# Minibinder substitutions against a Bacillales ATPase

Target, an ATPase from Bacillales (possibly a single domain of it): MAESNVKNSMTQTVEGNNLIFTRVFDAPRDLVFQVLSESEHLKNWWGPNHWTLPVSKMDFREGGSWHYCMESPDGDMKSWGKSFYKEIVEPERIVYEDFFSDEEGTINETMPGMKVILTLIEHEGKTKIVSHTQFSSEEALKSVLDMGVVQGFTETWDKLEAHLERIQ

Starting minibinder, 84 residues: MLPFPLIPHLDHAVNSEDGFRKLMKFLREEIEELREMLSKVDPDSEEGKRIKKQIKTVRKMLKYFKKQFKKNKKKFGSEEFLDQ

The two are predicted to dock like this:
């Protein structure tokens, strides 16, 4: 009765300064890996509802980077970020650090970023994504939780699910 | 304490007075932290210029979220005055 709803929803767990999201996506692992690693795919699903990704410049390799701009629904706010890929094991793992940046791709190295570990696990012909995000402190994590970050990522992962459905 | 890449994912904070108050407090504290960092460097150095630019960006975020909260307050009516 209620168990089918759990299979397709995102769950979250908090462990110290780590936020962990888990969700099963109805797509093969190679396809899920592809949509996580290509700008043309990311432009279709990255960001909460009605936010867009007008800029995505990706050098997807260990030591490469992802420099991106997210734009608010009304177009009034742009938010630039830059990720640095630390480990890539295709098709199962992507590790990166994500930082606030400017339009030129400059970050302030004295300010901490977030470390993200994405693990893709085969699950009966589908893919389970486990995302570990390590924050700079438990207090930083608590602040974003209190401000509703889980809802924002739920929307983003719902868009990922919709994108995967559309391209199959 | 700088989860700035997550700011778009905090968009729902401005749907309540409690969330808005927390978000404003968070962004103002980030400005104060950046000001303290700026006070420890030459403001005309490359690092000083980067910190000034970051402060300006956080101030723009504050202005944006204040505008969104006002819009949401009008949509939701008086119920937004109740702390939740």

## The site

The binder's first helix lies against a largely hydrophobic target surface that includes Trp51, Met70, Phe100, Met114, Phe135 and Phe153. Its second helix meets target Met147 and Met111. Its third runs past target Met77 and Phe100 and reaches loops bearing Asp74, Asp76, Asp102 and Asn108.

All structures and effects here come from prediction, and no binding has been measured. Each mutant is built on and compared with the reference, the best design up to that point. Substitutions are always in the binder.

## His12Asn and Gln54Asp

Binder His12 lies against target Gln151 and Glu155 and hydrogen bonds to the latter. Binder Gln54 touches and hydrogen bonds to target Asn108.

The pair is predicted to strengthen binding, and the mutant becomes the reference. Asn12 and Asp54 both keep the hydrogen bonds, and binder Arg50 gains contact with target Asn108. Shorter polar side chains may make the same bonds with less crowding, though neither substitution is tested alone.

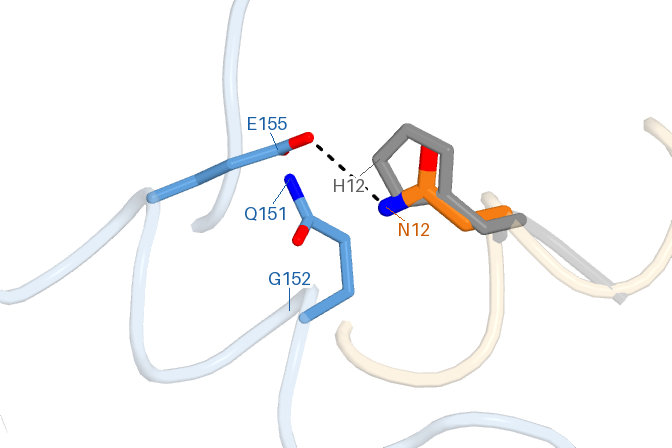
His12Asn beside target Gln151, Gly152 and Glu155, with the old side chain in gray, the new one in orange and target residues in blue. In every panel, a dashed line is a polar contact in that particular model; the text counts only contacts that most of the models share.

## Lys22Leu and Glu79Lys

Binder Lys22, in the second helix, touches target Asp146. Glu79, in the fourth, has no consistent target contact.

Predicted binding is essentially unchanged, so neither substitution is kept. Leu22 reaches target Met147 as well as Asp146, Lys79 makes no lasting contact, and binder Lys53 loses some contact with target Asp102. The small gains and losses may cancel.

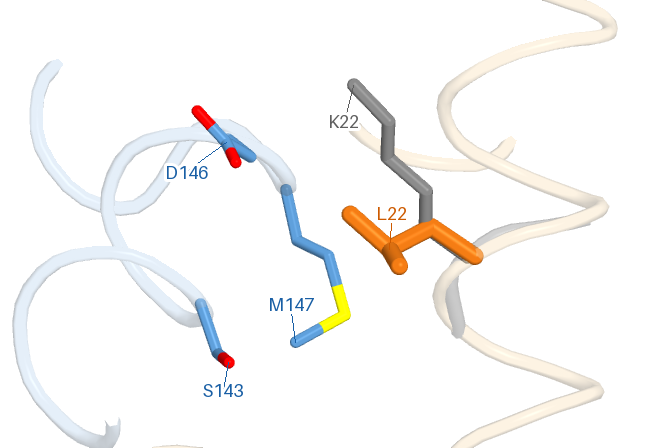
Lys22Leu with target Ser143, Asp146 and Met147.

## Leu23Ser, Arg50Lys and Lys67Arg

Binder Leu23 rests against target Met147, and Lys67 forms a salt bridge with target Asp76. Arg50 pairs with target Asp102, hydrogen bonds to the Thr106 backbone, and touches Ile107 and Asn108.

Together these substitutions are predicted to weaken binding greatly, and the reference stands. No reliable bound structure emerges. Both charges are conserved, but lysine lacks the broad guanidinium group that lets arginine bond to several partners at once. Serine also gives up a hydrophobic contact, so either loss could be responsible.

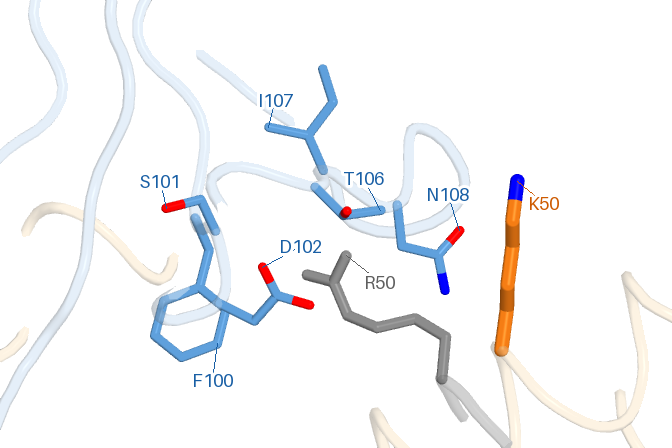
Arg50Lys with target Asp102, Thr106, Ile107 and Asn108.

## Phe4Leu, Glu47Leu and Tyr64Ala

Binder Phe4 contacts target Phe100 and Met111, while Glu47 only grazes target Thr110. Tyr64 lies across target Ser72, Asp76 and Met77.

The mutant is predicted to impair binding severely and is dropped. Its position on the target is uncertain. Removing the whole ring of Tyr64 is a plausible cause, since alanine is too short to cover the same surface, but the three effects cannot be separated.

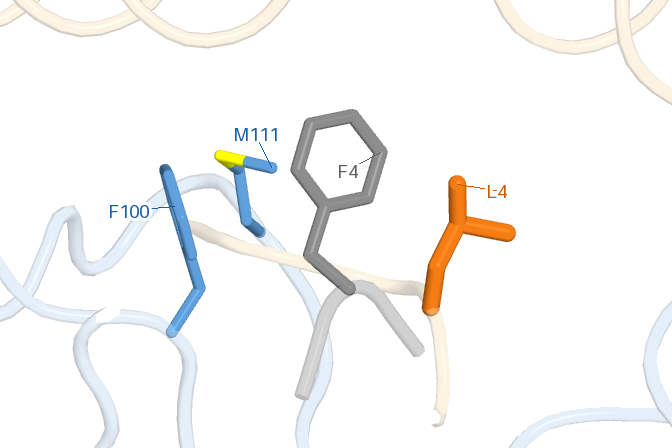
Phe4Leu, overlaid on the reference pose, with target Phe100 and Met111.

## Met1Arg, Leu6Phe and Leu23Glu

Binder Met1 touches target Pro112, and Leu6 sits among target Met114, Phe135 and Phe153. Leu23 contacts target Met147.

This combination is predicted to weaken binding sharply and is not kept. The binder has no dependable placement. Two nonpolar contacts receive charged residues, which are costly to shield from water, and a rigid ring may fit less well than leucine at position 6.

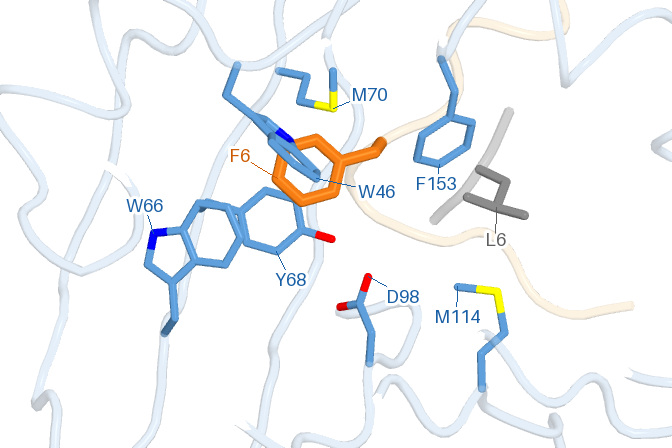
Leu6Phe, overlaid on the reference pose, with target residues including Tyr68, Met114 and Phe153.

## Phe26Asp and Arg50Ile

Binder Phe26 lies against target Met147. Arg50 holds the target loop that runs from Asp102 to Asn108.

Changing both is predicted to impair binding greatly, so the reference stays. No trustworthy complex is obtained. The chemistry appears mismatched in both places: aspartate brings a charge to a methionine, and isoleucine can offer neither a salt bridge nor a side-chain hydrogen bond to the loop.

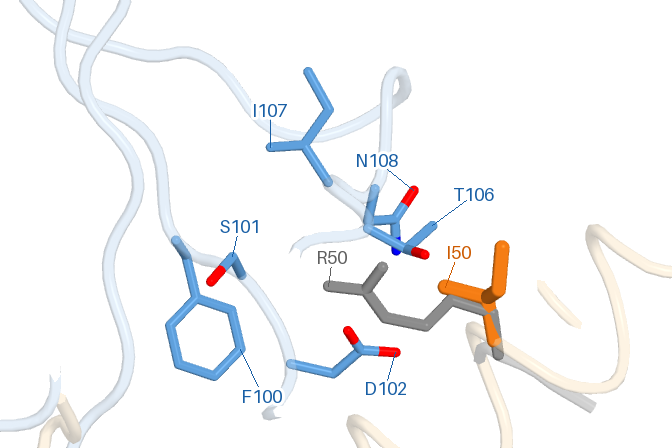
Arg50Ile, overlaid on the reference pose, with target Asp102, Thr106, Ile107 and Asn108.

## Pro8Gln and Asp11Asn

In the first helix, binder Pro8 nestles against target Trp51, Met70 and Ser79. Asp11 touches the same tryptophan and hydrogen bonds to it.

These substitutions are predicted to weaken binding substantially and are discarded. The binder shifts: Gln8 now meets target Pro48 and Gly152 and hydrogen bonds to Glu155, while Asn11 touches Pro48. The binder's N-terminus loses contacts with target Pro112, Met114 and Phe135 and bonds through its backbone to Tyr96. Both substituted residues leave target Trp51, suggesting that the original pair helps position the helix.

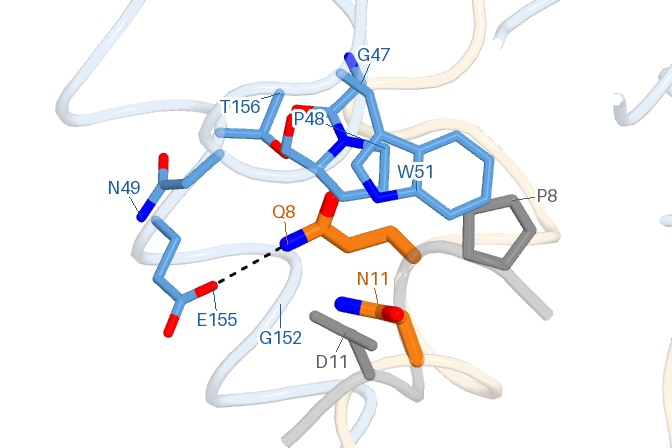
Pro8Gln and Asp11Asn with target Pro48, Trp51, Gly152 and Glu155.

## Leu6Trp and Thr57Trp

Binder Leu6 contacts target Met114, Phe135 and Phe153. Thr57, in the third helix, touches target Phe100.

The two tryptophans are predicted to impair binding and are not carried forward. Trp6 nevertheless adds contacts with target Leu19, Thr133 and Val149, and Trp57 reaches target Met77 and Ser79 and hydrogen bonds to the Lys78 backbone. Elsewhere, binder His9 loses target Met70, and binder Lys53 loses salt bridges to target Glu103 and Glu104. The bulky rings may gain their contacts by displacing neighbors.

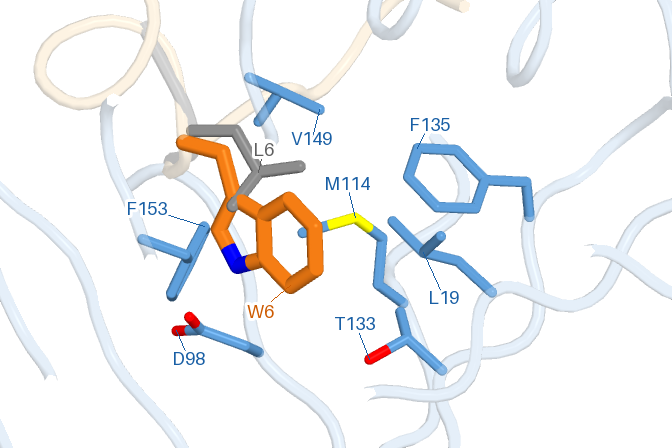
Leu6Trp with target Leu19, Met114, Thr133, Phe135, Val149 and Phe153.

## Phe26Leu and Phe65Ile

Each binder phenylalanine touches a target methionine: Phe26 meets Met147, and Phe65 meets Met77.

Swapping the rings for aliphatic side chains is predicted to weaken binding markedly, and the reference is retained. The bound arrangement is unresolved. Hydrophobicity alone seems insufficient at one of these positions at least. Isoleucine, branched close to the backbone, may fail to reproduce the flat face that Phe65 offers target Met77.

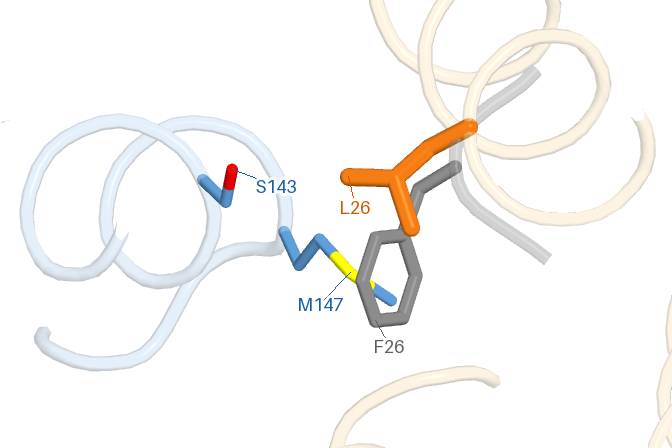
Phe26Leu with target Ser143 and Met147.

## Leu10Arg and Tyr64Met

Binder Leu10 sits in a hydrophobic patch formed by target Val144, Met147 and Val149. Tyr64 covers target Ser72, Asp76 and Met77.

Here the substitutions are predicted to impair binding heavily, and both are left behind. No convincing binding mode appears. Arginine probably finds no partner for its charge in the nonpolar patch, and methionine lacks the tyrosine's ring and hydroxyl.

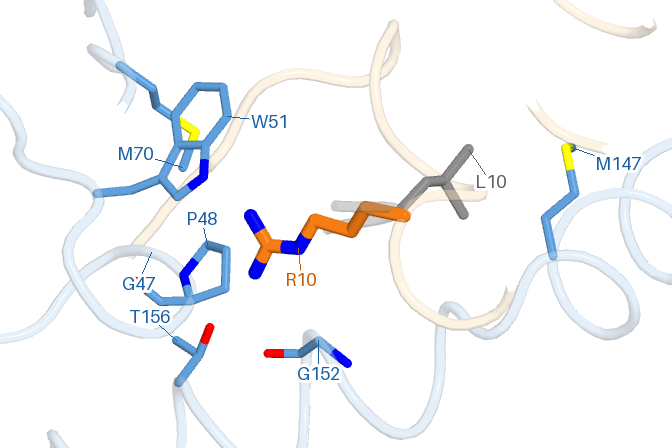
Leu10Arg, overlaid on the reference pose, with target residues including Trp51, Met147 and Gly152.

## His9Trp and Phe26Val

Binder His9 touches target Pro48, Met70, Gly152 and Phe153 and hydrogen bonds to Thr156. Phe26 rests against target Met147.

This mutant is predicted to improve binding and takes over as the reference. Trp9 keeps the histidine's contacts, including the hydrogen bond, and extends to target Trp46 and Gly47. Val26 only brushes target Ser143 and Met147. The indole likely fills the pocket better while still supplying a ring NH, although the valine may contribute too. A ring is evidently dispensable at position 26 in this setting, which points toward Phe65Ile as the liability in the Phe26Leu mutant.

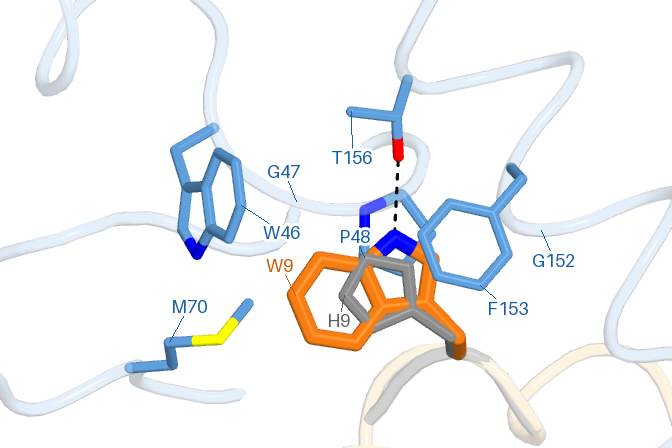
His9Trp with target Trp46, Gly47, Pro48, Met70, Gly152, Phe153 and Thr156.

## Pro3Val, Tyr64Leu and Phe65Leu

Binder Pro3 contacts target Met114, Phe135 and Val144. Tyr64 now touches target Trp51, Ser72 and Met77, and Phe65 also meets Met77.

All three together are predicted to weaken binding drastically, leaving the reference in place. The complex cannot be modelled reliably. As with the other replacements at positions 64 and 65, losing aromatic rings beside target Met77 is a likely cause. Valine may also loosen the backbone that Pro3 constrains.

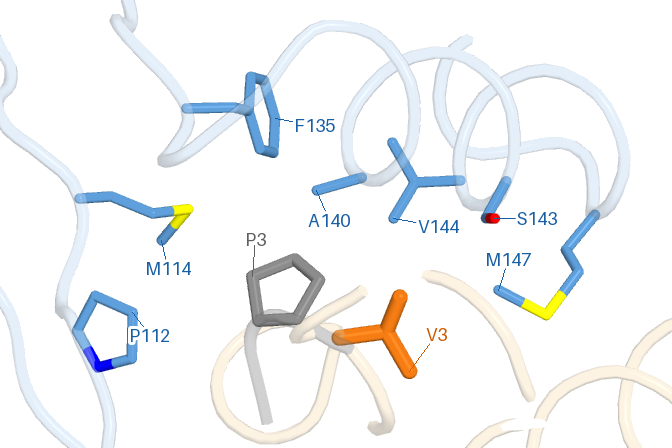
Pro3Val with target Pro112, Met114, Phe135 and Val144.

## Pro8Asn, Trp9Phe and Arg50Ala

Binder Pro8 contacts target Trp51, Met70 and Ser79, and Trp9 occupies the adjacent pocket, bonded to target Thr156. Arg50 makes its salt bridge to target Asp102 and its hydrogen bond to the Thr106 backbone.

The set is predicted to impair binding strongly and is not adopted. Asn8 stays against target Trp51 and Met70 and gains a hydrogen bond to Ser79. Phe9 keeps most of the pocket contacts but cannot hydrogen bond to target Thr156, and Ala50 has no consistent target contact. Binder Pro3 and Pro5 also lose target Met114. The lost polar anchors probably outweigh the new bond.

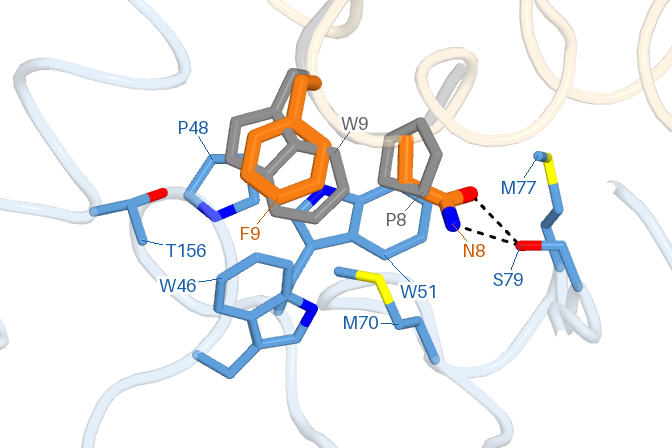
Trp9Phe and Pro8Asn with target Trp46, Trp51, Met70, Ser79 and Thr156.

## Phe4Leu, Pro5Ser and Met37Leu

Binder Phe4 touches target Phe100 and Met111, and Pro5 lies against target Asp98, Phe99, Phe100 and Met114. Met37, in the second helix, contacts target Thr110.

These changes are predicted to strengthen binding, making this mutant the reference. Both leucines keep their predecessors' partners. Ser5 touches fewer residues but stays against target Phe100 and hydrogen bonds to Asp98. Giving that carboxylate a donor, which proline cannot do, may explain the gain, though it is not isolated. Leu4 is tolerated here, so the earlier Phe4Leu mutant more likely suffered from Tyr64Ala or Glu47Leu.

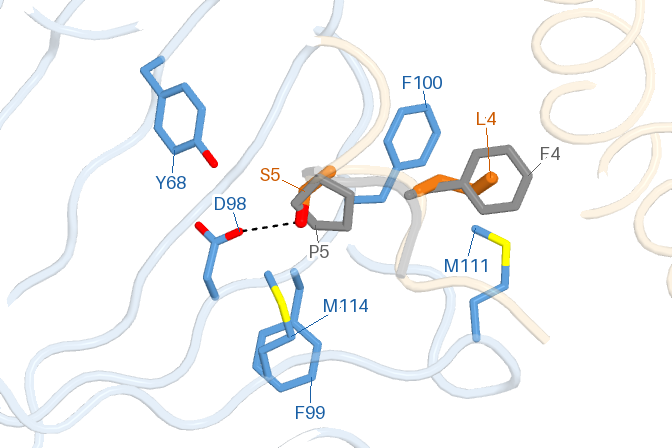
Pro5Ser and Phe4Leu with target Asp98, Phe99, Phe100, Met111 and Met114.

## Asp11Pro and Asn12Phe

Binder Asp11 hydrogen bonds to target Trp51. Asn12 touches target Gln151 and hydrogen bonds to Glu155.

Replacing the pair is predicted to weaken binding severely, and the reference holds. No credible bound pose is found. Neither new side chain can make those hydrogen bonds, and proline at this point may distort the first helix.

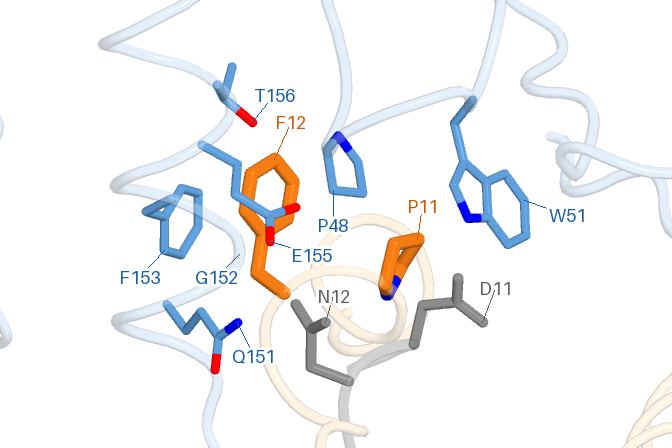
Asn12Phe and Asp11Pro, overlaid on the reference pose, with target Trp51, Gln151 and Glu155.

## Final design

The best design carries Phe4Leu, Pro5Ser, His9Trp, His12Asn, Phe26Val, Met37Leu and Gln54Asp. It is predicted to bind far more strongly than the starting minibinder, with a confidently modelled interface.

Final sequence: MLPLSLIPWLDNAVNSEDGFRKLMKVLREEIEELRELLSKVDPDSEEGKRIKKDIKTVRKMLKYFKKQFKKNKKKFGSEEFLDQ

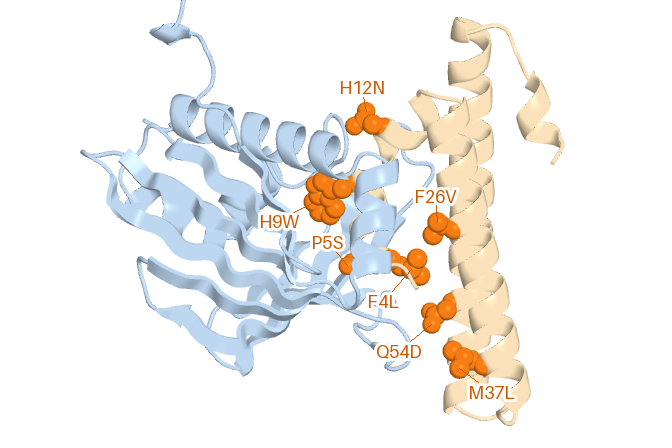
The final complex, with the target in pale blue, the binder in pale orange and side chains that differ from the start as orange spheres.

## What the target wants from a binder

Every mutant combines substitutions, so preferences at single positions are inferred. In the binder's first helix, the predictions favor leucine at 6 and 10 against the hydrophobic surface, proline at 8 beside target Trp51, and tryptophan at 9, filling its pocket while bonding to target Thr156. Around these they favor short hydrogen-bonding residues: Ser5 for target Asp98, Asp11 for target Trp51 and Asn12 for target Glu155.

Further along the binder, they favor a nonpolar residue at 23 against target Met147, Arg50 and Asp54 for the target's Asp102 to Asn108 loop, and aromatic rings at 64 and 65 beside target Met77. Smaller hydrophobic residues suffice at 4 and 26.

The predictions disfavor charges on the hydrophobic contacts, added bulk at 6 and 57 together, and losing the hydrogen bonds at 11 and 12. Every mutant that replaces Pro8, Leu23, Arg50, Tyr64 or Phe65 is predicted to bind far more weakly, even when the replacement looks conservative.